# Mutating a nanobody against a bacterial helix-turn-helix transcriptional regulator

Target, a bacterial helix-turn-helix transcriptional regulator: MNKNENQKVEYFVISKVAQMTNLHPQTLRYYERMGILKPSRSLGNIRLYSKQDVERVRQIKALTQDMGVNLAGVEIILRLTEQIEDIQNRWEKEREKLRNRIKDLETRISKGGAILL

Starting nanobody, numbered sequentially along the chain: QVQLQESGGGLVQAGGSLRLSCTTSGRTSGIRIMSWFRQAPGEEREFVGAIRLKSGSTDYADSVKGRFTISRDNAKNTFYLQMNSLKTEDTAVYYCAAIEPLDSSGERYIVYWGQGTQVTVSS

Co-folded model of the target and the binder:
């Protein structure tokens, strides 16, 4: 990890996102108006989209074009996906706490001390 | 390649003023826009203002227009945000950003971010 920061991030304008996802720009404008696509950053009048936003557009395309999900369903599916990721992140944090506790206990055992909780 | 160093953050009373600085170093030749963003806890990072380096023209978010001013000192490679008439809702981490187009199409950009400086406005 770069210890000093997230110094460099690439962004794309909506026309480039359209090109990258093989969609018409009008389709992406429609997603934006419906609230399922929004820029990661805005710079005055310039809308800037990240690589994560491009992936979100690919997910919307797959749900609509490949699976026939309407946009209301897409919003629900994407929200449920975010909830699953949040649950997984919370479990990952709990797993790390337990790992650290095990390491602490192992250290205390190796020094010949009694385990004190 | 470009390095950004913010300074000037701190605690200030509502109605007060504060000036933030962003010093640039390293390769700057491709940078076309210098900008300030801010992020309050639990909020998305939002645009505050920008200056186009070629023309010197500025643009500001509506929420700060008339209160904040961006300026630069080319001799010192320093970019300023003068914040006047500060409000408690201006409390945030303020980030300096340098924006470079990746190609001539105007479709791809690299944003170089500073580490941020805290501004706290007390009532």
């Amino acid at each position: 990890m770069n210890k000093n920061e997230n110094q460099k991030v690439e962004y794309f304008v909506i026309s480039k996102v359209a090109q990258m996802t093989n969609l018409h720009p009008q389709t992406l404008r429609y997603y934006e108006r419906m609230g399922i696509l929004k820029p990661s950053r805005s710079l005055g009048n310039i809308r800037l989209y990240s690589k994560q936003d491009v992936e979100r557009v690919r997910q919307i395309k797959a749900l609509t074009q490949d699976m026939g999900v309407n946009l209301a369903g897409v919003e629900i599916i994407l929200r449920l996906t975010e909830q699953i990721e949040d649950i997984q992140n919370r479990w990952e944090k709990e797993r790390e706490k337990l790992r650290n506790r095990i390491k602490d206990l192992e250290t205390r055992i190796s020094k010949g001390g009694a385990i004190l909780l | 390649q470009v390095q950004l160093q913010e300074s000037g953050g701190g605690l200030v009373q509502a109605g007060g003023s504060l000036r933030l600085s962003c010093t640039t170093s390293g390769r700057t030749s491709g940078i076309r826009i210098m900008s300030w963003f801010r992020q309050a806890p639990g909020e998305e990072r939002e645009f505050v203002g920008a200056i186009r380096l070629k023309s010197g023209s500025t643009d500001y978010a509506d929420s700060v227009k008339g209160r904040f001013t961006i300026s630069r000192d080319n001799a010192k490679n320093t970019f300023y945000l003068q914040m006047n008439s500060l409000k408690t809702e201006d409390t945030a981490v303020y980030y300096c950003a340098a924006i470079e187009p990746l190609d001539s199409s105007g479709e791809r950009y690299i944003v170089y971010w500073g580490q941020g400086t805290q501004v706290t406005v007390s009532s």

All structures and binding outcomes here are computed predictions, not measurements.

## 1. E107Y and Y109L

Both mutations lie in the nanobody's CDR3. E107 pairs backbones with target V13, hydrogen-bonds to S15 and touches K16; Y109 pairs backbones with target Y11 and contacts V13 and L48.

Computed binding is about level, so the starting nanobody remains the working design. The variant docks differently, with Y107 at target Q52, D53 and R56, and L109 at target Q59, I77, L78 and T81. It therefore says little about the original site.

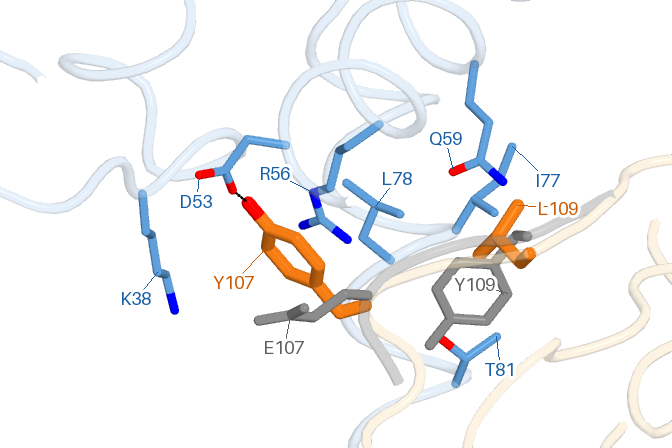
E107Y and Y109L near target D53, R56, Q59 and I77, with the earlier binder overlaid on the new pose (old side chains gray, new orange, target blue). These views use one predicted model apiece and draw its polar contacts as dashes; the text follows the consensus of the predictions, so the two can differ.

## 2. I99W, R108Y and Y112N

In CDR3, I99 touches target L43 and Y112 touches target K8. R108 forms a salt bridge with target E10 and lies against F12 and K16.

Computed binding drops sharply, and no reliable complex emerges. The lost salt bridge, the lost ring at 112 or tryptophan's bulk could each be responsible.

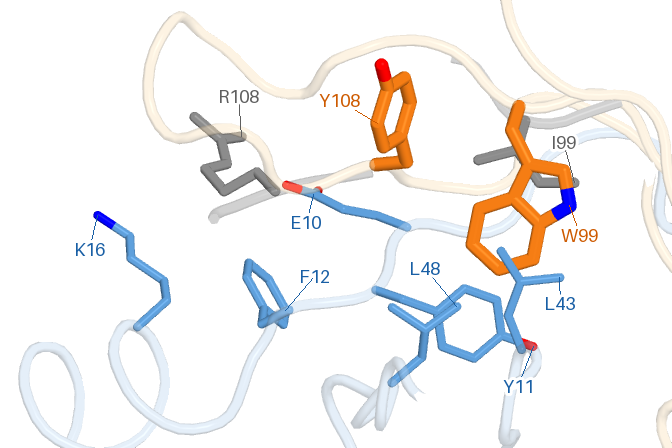
R108Y and I99W on the earlier pose, with target E10, F12, K16 and L43.

## 3. Y109L and I110L

Y109 rests its ring on target V13 and L48, while neighboring I110 contacts target K8 and E10.

This variant is expected to be a stronger binder and becomes the working design. L109 keeps the backbone bond to target Y11 but loses the ring's contacts; L110 adds target V9. Leucines may let the paired strands fit more comfortably, though neither mutation can take sole credit.

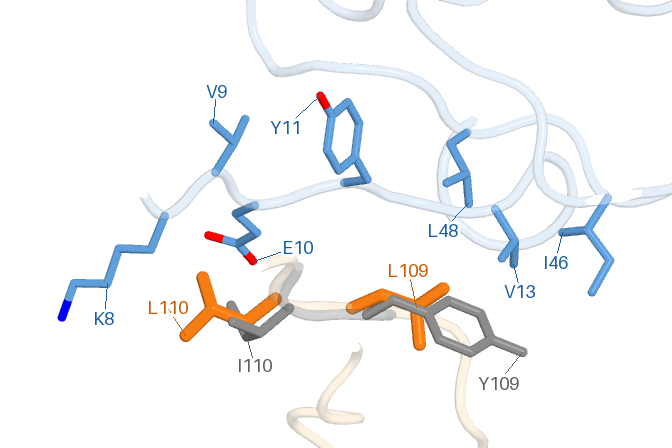
Y109L and I110L beside target K8 to Y11, V13 and L48.

## 4. L109I and V111F

L109 bonds to the backbone of target Y11. Further along CDR3, V111 pairs with target V9 and leans on Y11.

The prediction is a much weaker binder with no settled placement. Branching near the backbone at 109, or the larger side chain at 111, may disturb the pairing in this setting.

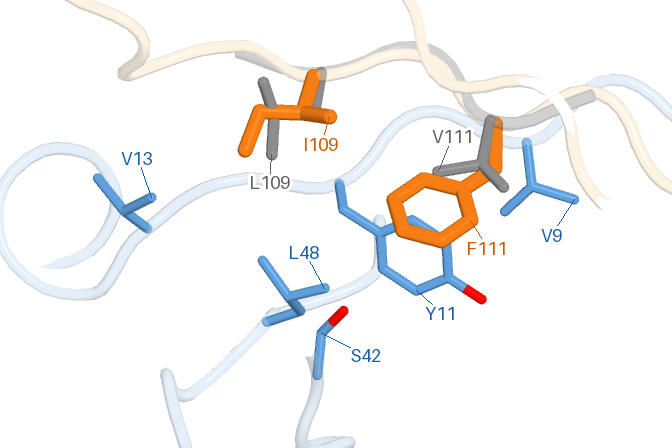
L109I and V111F with target V9, Y11 and L48.

## 5. L110S and V111M

L110 spans target K8, V9 and E10, and V111 meets target V9 and Y11.

Computed binding goes far down, leaving the docking uncertain. Serine may be too small and polar to replace leucine's packing, although methionine could also contribute.

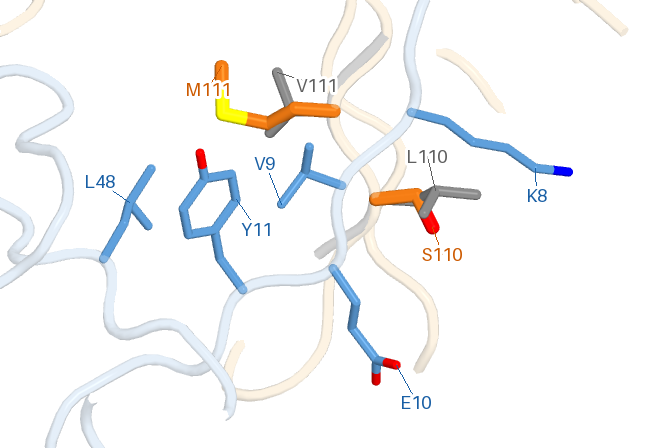
L110S and V111M on the earlier pose, beside target K8 to Y11.

## 6. I99V and S105L

I99 sits against target L43, whereas S105, also in CDR3, has no lasting target contact.

Computed binding goes up, and both mutations enter the working design. V99 only grazes target L43 and L105 finds no steady partner, so the contacts do not explain the gain.

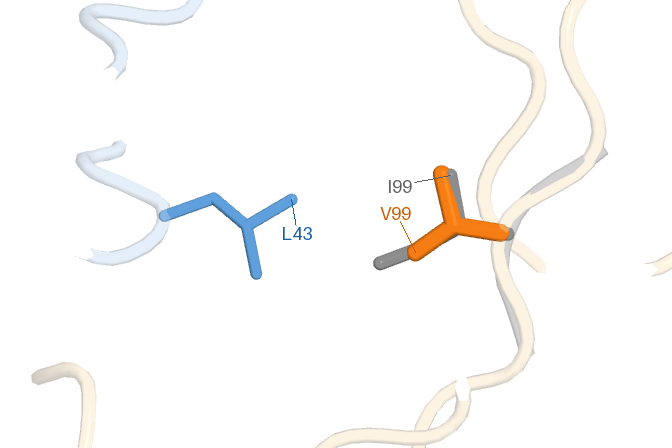
I99V beside target L43.

## 7. G106I and R108Y

G106 in CDR3 brushes target V13, and R108 bridges to target E10.

A far weaker binder is expected, and its position cannot be trusted. Tyrosine cannot replace the charge pair, and isoleucine may restrict a loop shape that glycine allows.

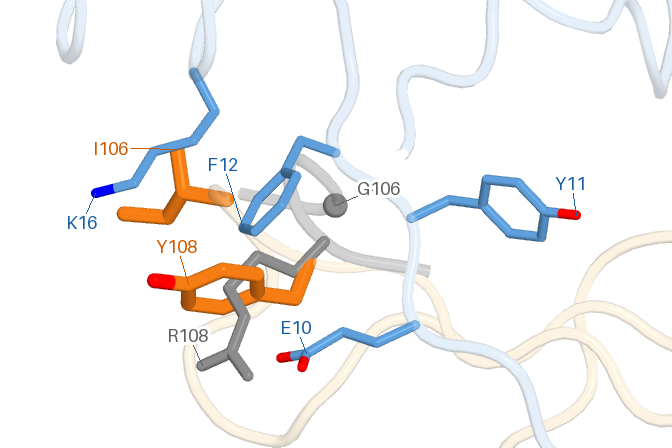
G106I and R108Y with target E10, F12 and K16.

## 8. V99P and L109V

V99 lightly contacts target L43, while L109 pairs with target Y11.

Computed binding falls steeply, with no dependable complex. Proline may distort the base of CDR3, and valine shares the early branching of the isoleucine tried at 109.

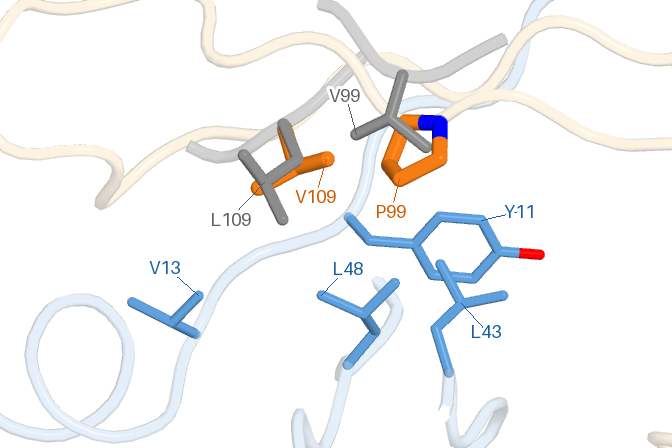
V99P and L109V with target Y11, V13 and L43.

## 9. R52W and V111M

R52 in CDR2 skims target I46; V111 contacts target V9 and Y11.

Computed binding is essentially unchanged, and the working design stays. Both new residues reproduce the old contacts. Methionine thus seems tolerated at 111, pointing to L110S as the likelier problem in variant 5.

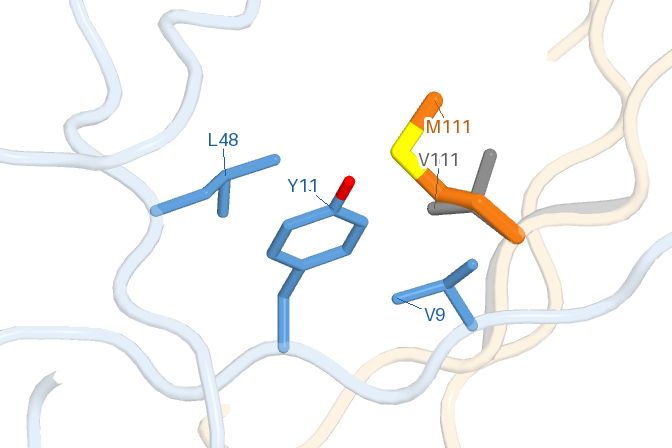
V111M with target V9, Y11 and L48.

## 10. A50G, L109N and V111I

A50 in CDR2 just reaches target L43. L109 and V111 pair with target Y11 and V9, respectively.

The variant is expected to be a much weaker binder. All three positions keep their contacts, which leaves the loss unexplained. One possibility is that polar asparagine, a poor strand former, fits badly at 109.

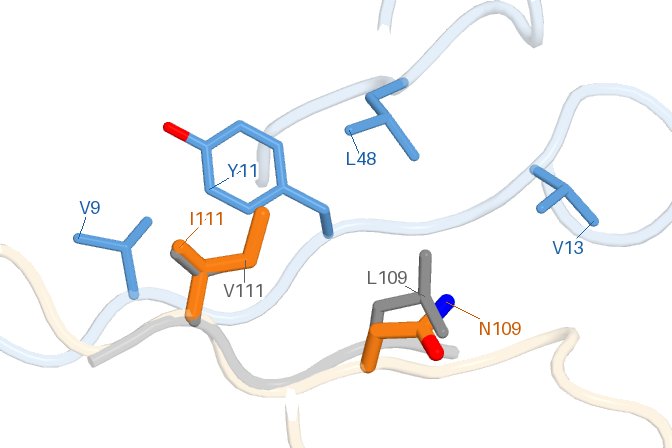
L109N and V111I with target V9, Y11 and V13.

## 11. L109R and Y112Q

L109 lies along target Y11, and Y112 rests against target K8.

A large fall in computed binding follows, without a clear docking arrangement. Arginine would bring charge near the nonpolar target V13 and L48, while glutamine removes an aromatic surface; either may matter.

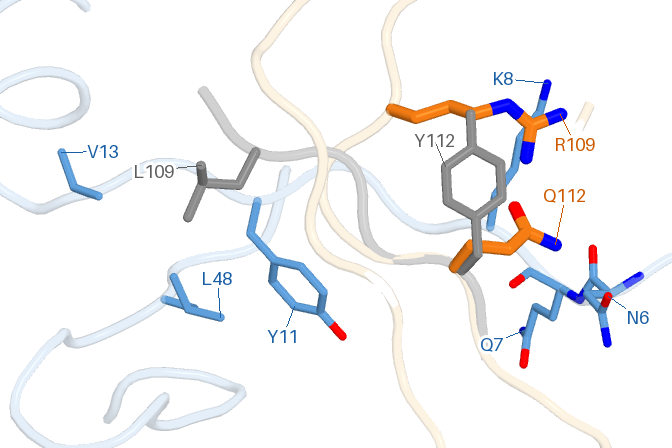
L109R and Y112Q on the earlier pose, with target K8, Y11, V13 and L48.

## 12. R108W and L110E

R108 and L110 both contact target E10, the first by a salt bridge and the second by packing.

Computed binding is much lower, and the placement is unreliable. Removing a positive charge and adding a negative one beside target E10 plausibly turns attraction into repulsion.

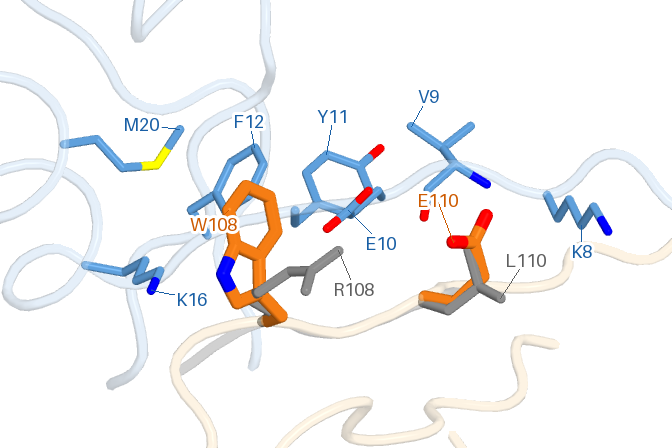
R108W and L110E on the earlier pose, with target K8, E10, F12 and K16.

## 13. R108F and L109F

R108 engages target E10, F12 and K16, next to the bond between L109 and target Y11.

This pair is predicted to give a far weaker binder, with no well-defined complex. Every aromatic replacement of R108 accompanies a large loss, suggesting that its charge matters, though none is tested alone.

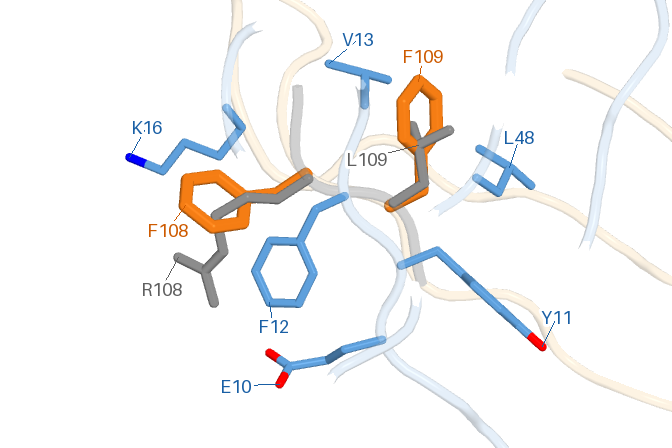
R108F and L109F with target E10 to V13 and K16.

## 14. A50G, S104P and V111F

A50 grazes target L43, S104 in CDR3 has no steady partner, and V111 contacts target V9 and Y11.

Computed binding rises, making this the working design. F111 keeps valine's contacts and reaches target L48, while G50 and P104 gain none. Nanobody I33 now meets target L43. Framework F37 and F47 gain target S42 while leaving L43 and G44, respectively, and nanobody R45 no longer sits near the like-charged target R41.

Fuller packing and less repulsion may both help, but the mutations' shares are unknown. Since F111 and G50 are acceptable here, position 109 becomes a stronger suspect in variants 4 and 10.

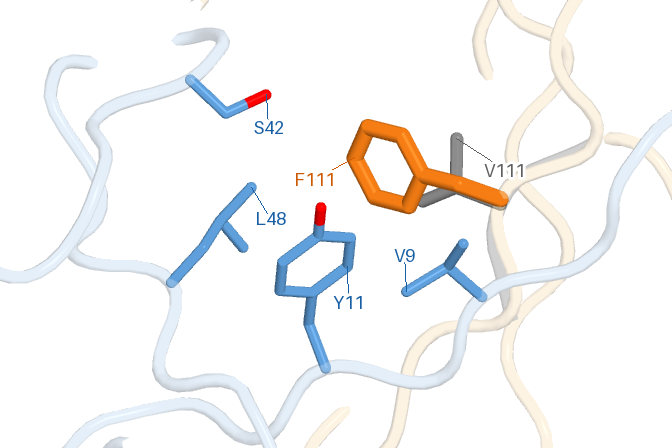
V111F with target V9, Y11, S42 and L48.

## 15. G50A and L109P

G50 lies at the edge of target L43, and L109 hydrogen-bonds to the backbone of target Y11.

Computed binding goes down sharply, and no credible placement remains. Proline lacks an amide hydrogen and constrains the backbone, so it probably disrupts strand pairing.

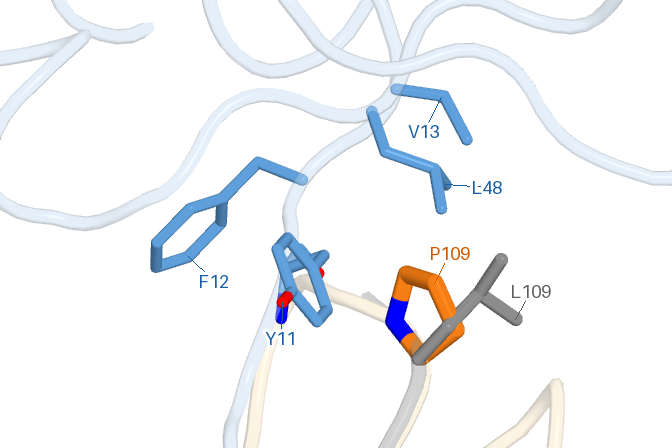
L109P on the earlier pose, with target Y11, F12 and V13.

## 16. I33V, D59F and L109Y

I33 in CDR1 contacts target L43, D59 in CDR2 brushes target L43 and G44, and L109 pairs with target Y11.

The expected result is a much weaker binder. V33 keeps its contact, F59 presses against target L43 and G44, Y109 adds target V13, L43 and L48, and V99 also closes on L43. However, nanobody F47 and R52 lose target L43, and F37 loses target S42. The added rings may crowd this patch and displace its earlier partners.

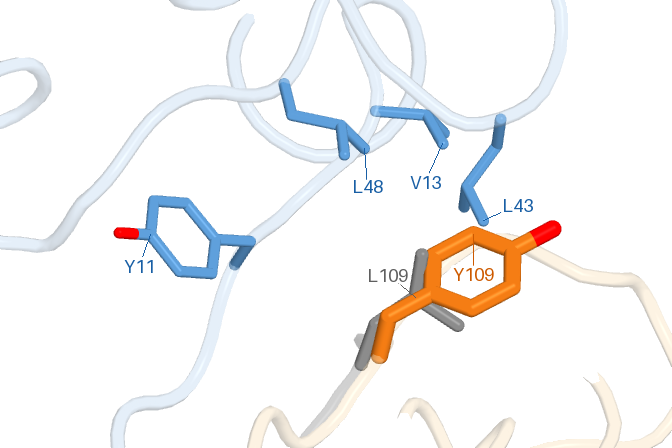
L109Y with target Y11, V13, L43 and L48.

## The resulting design and what the target favors

Variant 14 is the best overall and is expected to be a far stronger binder than the start, with a confidently predicted interface. It carries A50G, I99V, S104P, S105L, Y109L, I110L and V111F.

Final sequence: QVQLQESGGGLVQAGGSLRLSCTTSGRTSGIRIMSWFRQAPGEEREFVGGIRLKSGSTDYADSVKGRFTISRDNAKNTFYLQMNSLKTEDTAVYYCAAVEPLDPLGERLLFYWGQGTQVTVSS

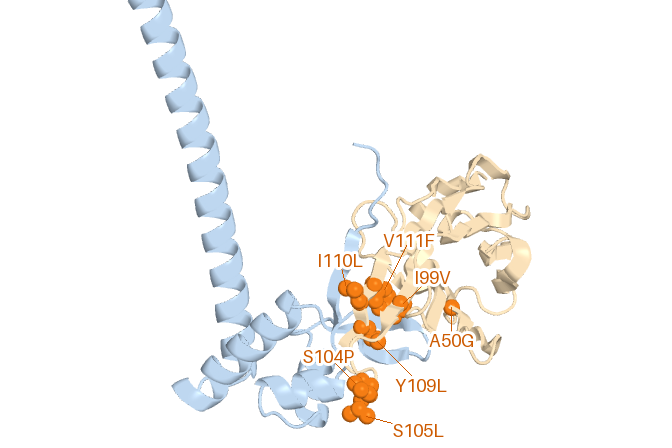
The final complex, with the target pale blue, the nanobody pale orange and mutated side chains as orange spheres.

The predictions favor a CDR3 that lies along the target's strand, with nanobody E107, L109, F111 and framework W113 pairing backbones with target V13, Y11, V9 and Q7, respectively. At a second patch, nanobody I33, F37, F47 and R52 gather around target S42 and L43.

Along the strand, the favored side chains are arginine at 108 opposite target E10, leucines at 109 and 110, and tyrosine at 112 against target K8. Position 111 accepts hydrophobic valine, methionine or phenylalanine, the last reaching target L48.

The predictions disfavor aromatics at 108, replacing leucine at 109, polar or acidic residues at 110, tryptophan or proline at 99, and extra bulk around target L43. Because every variant combines mutations, these single-position preferences remain inferences.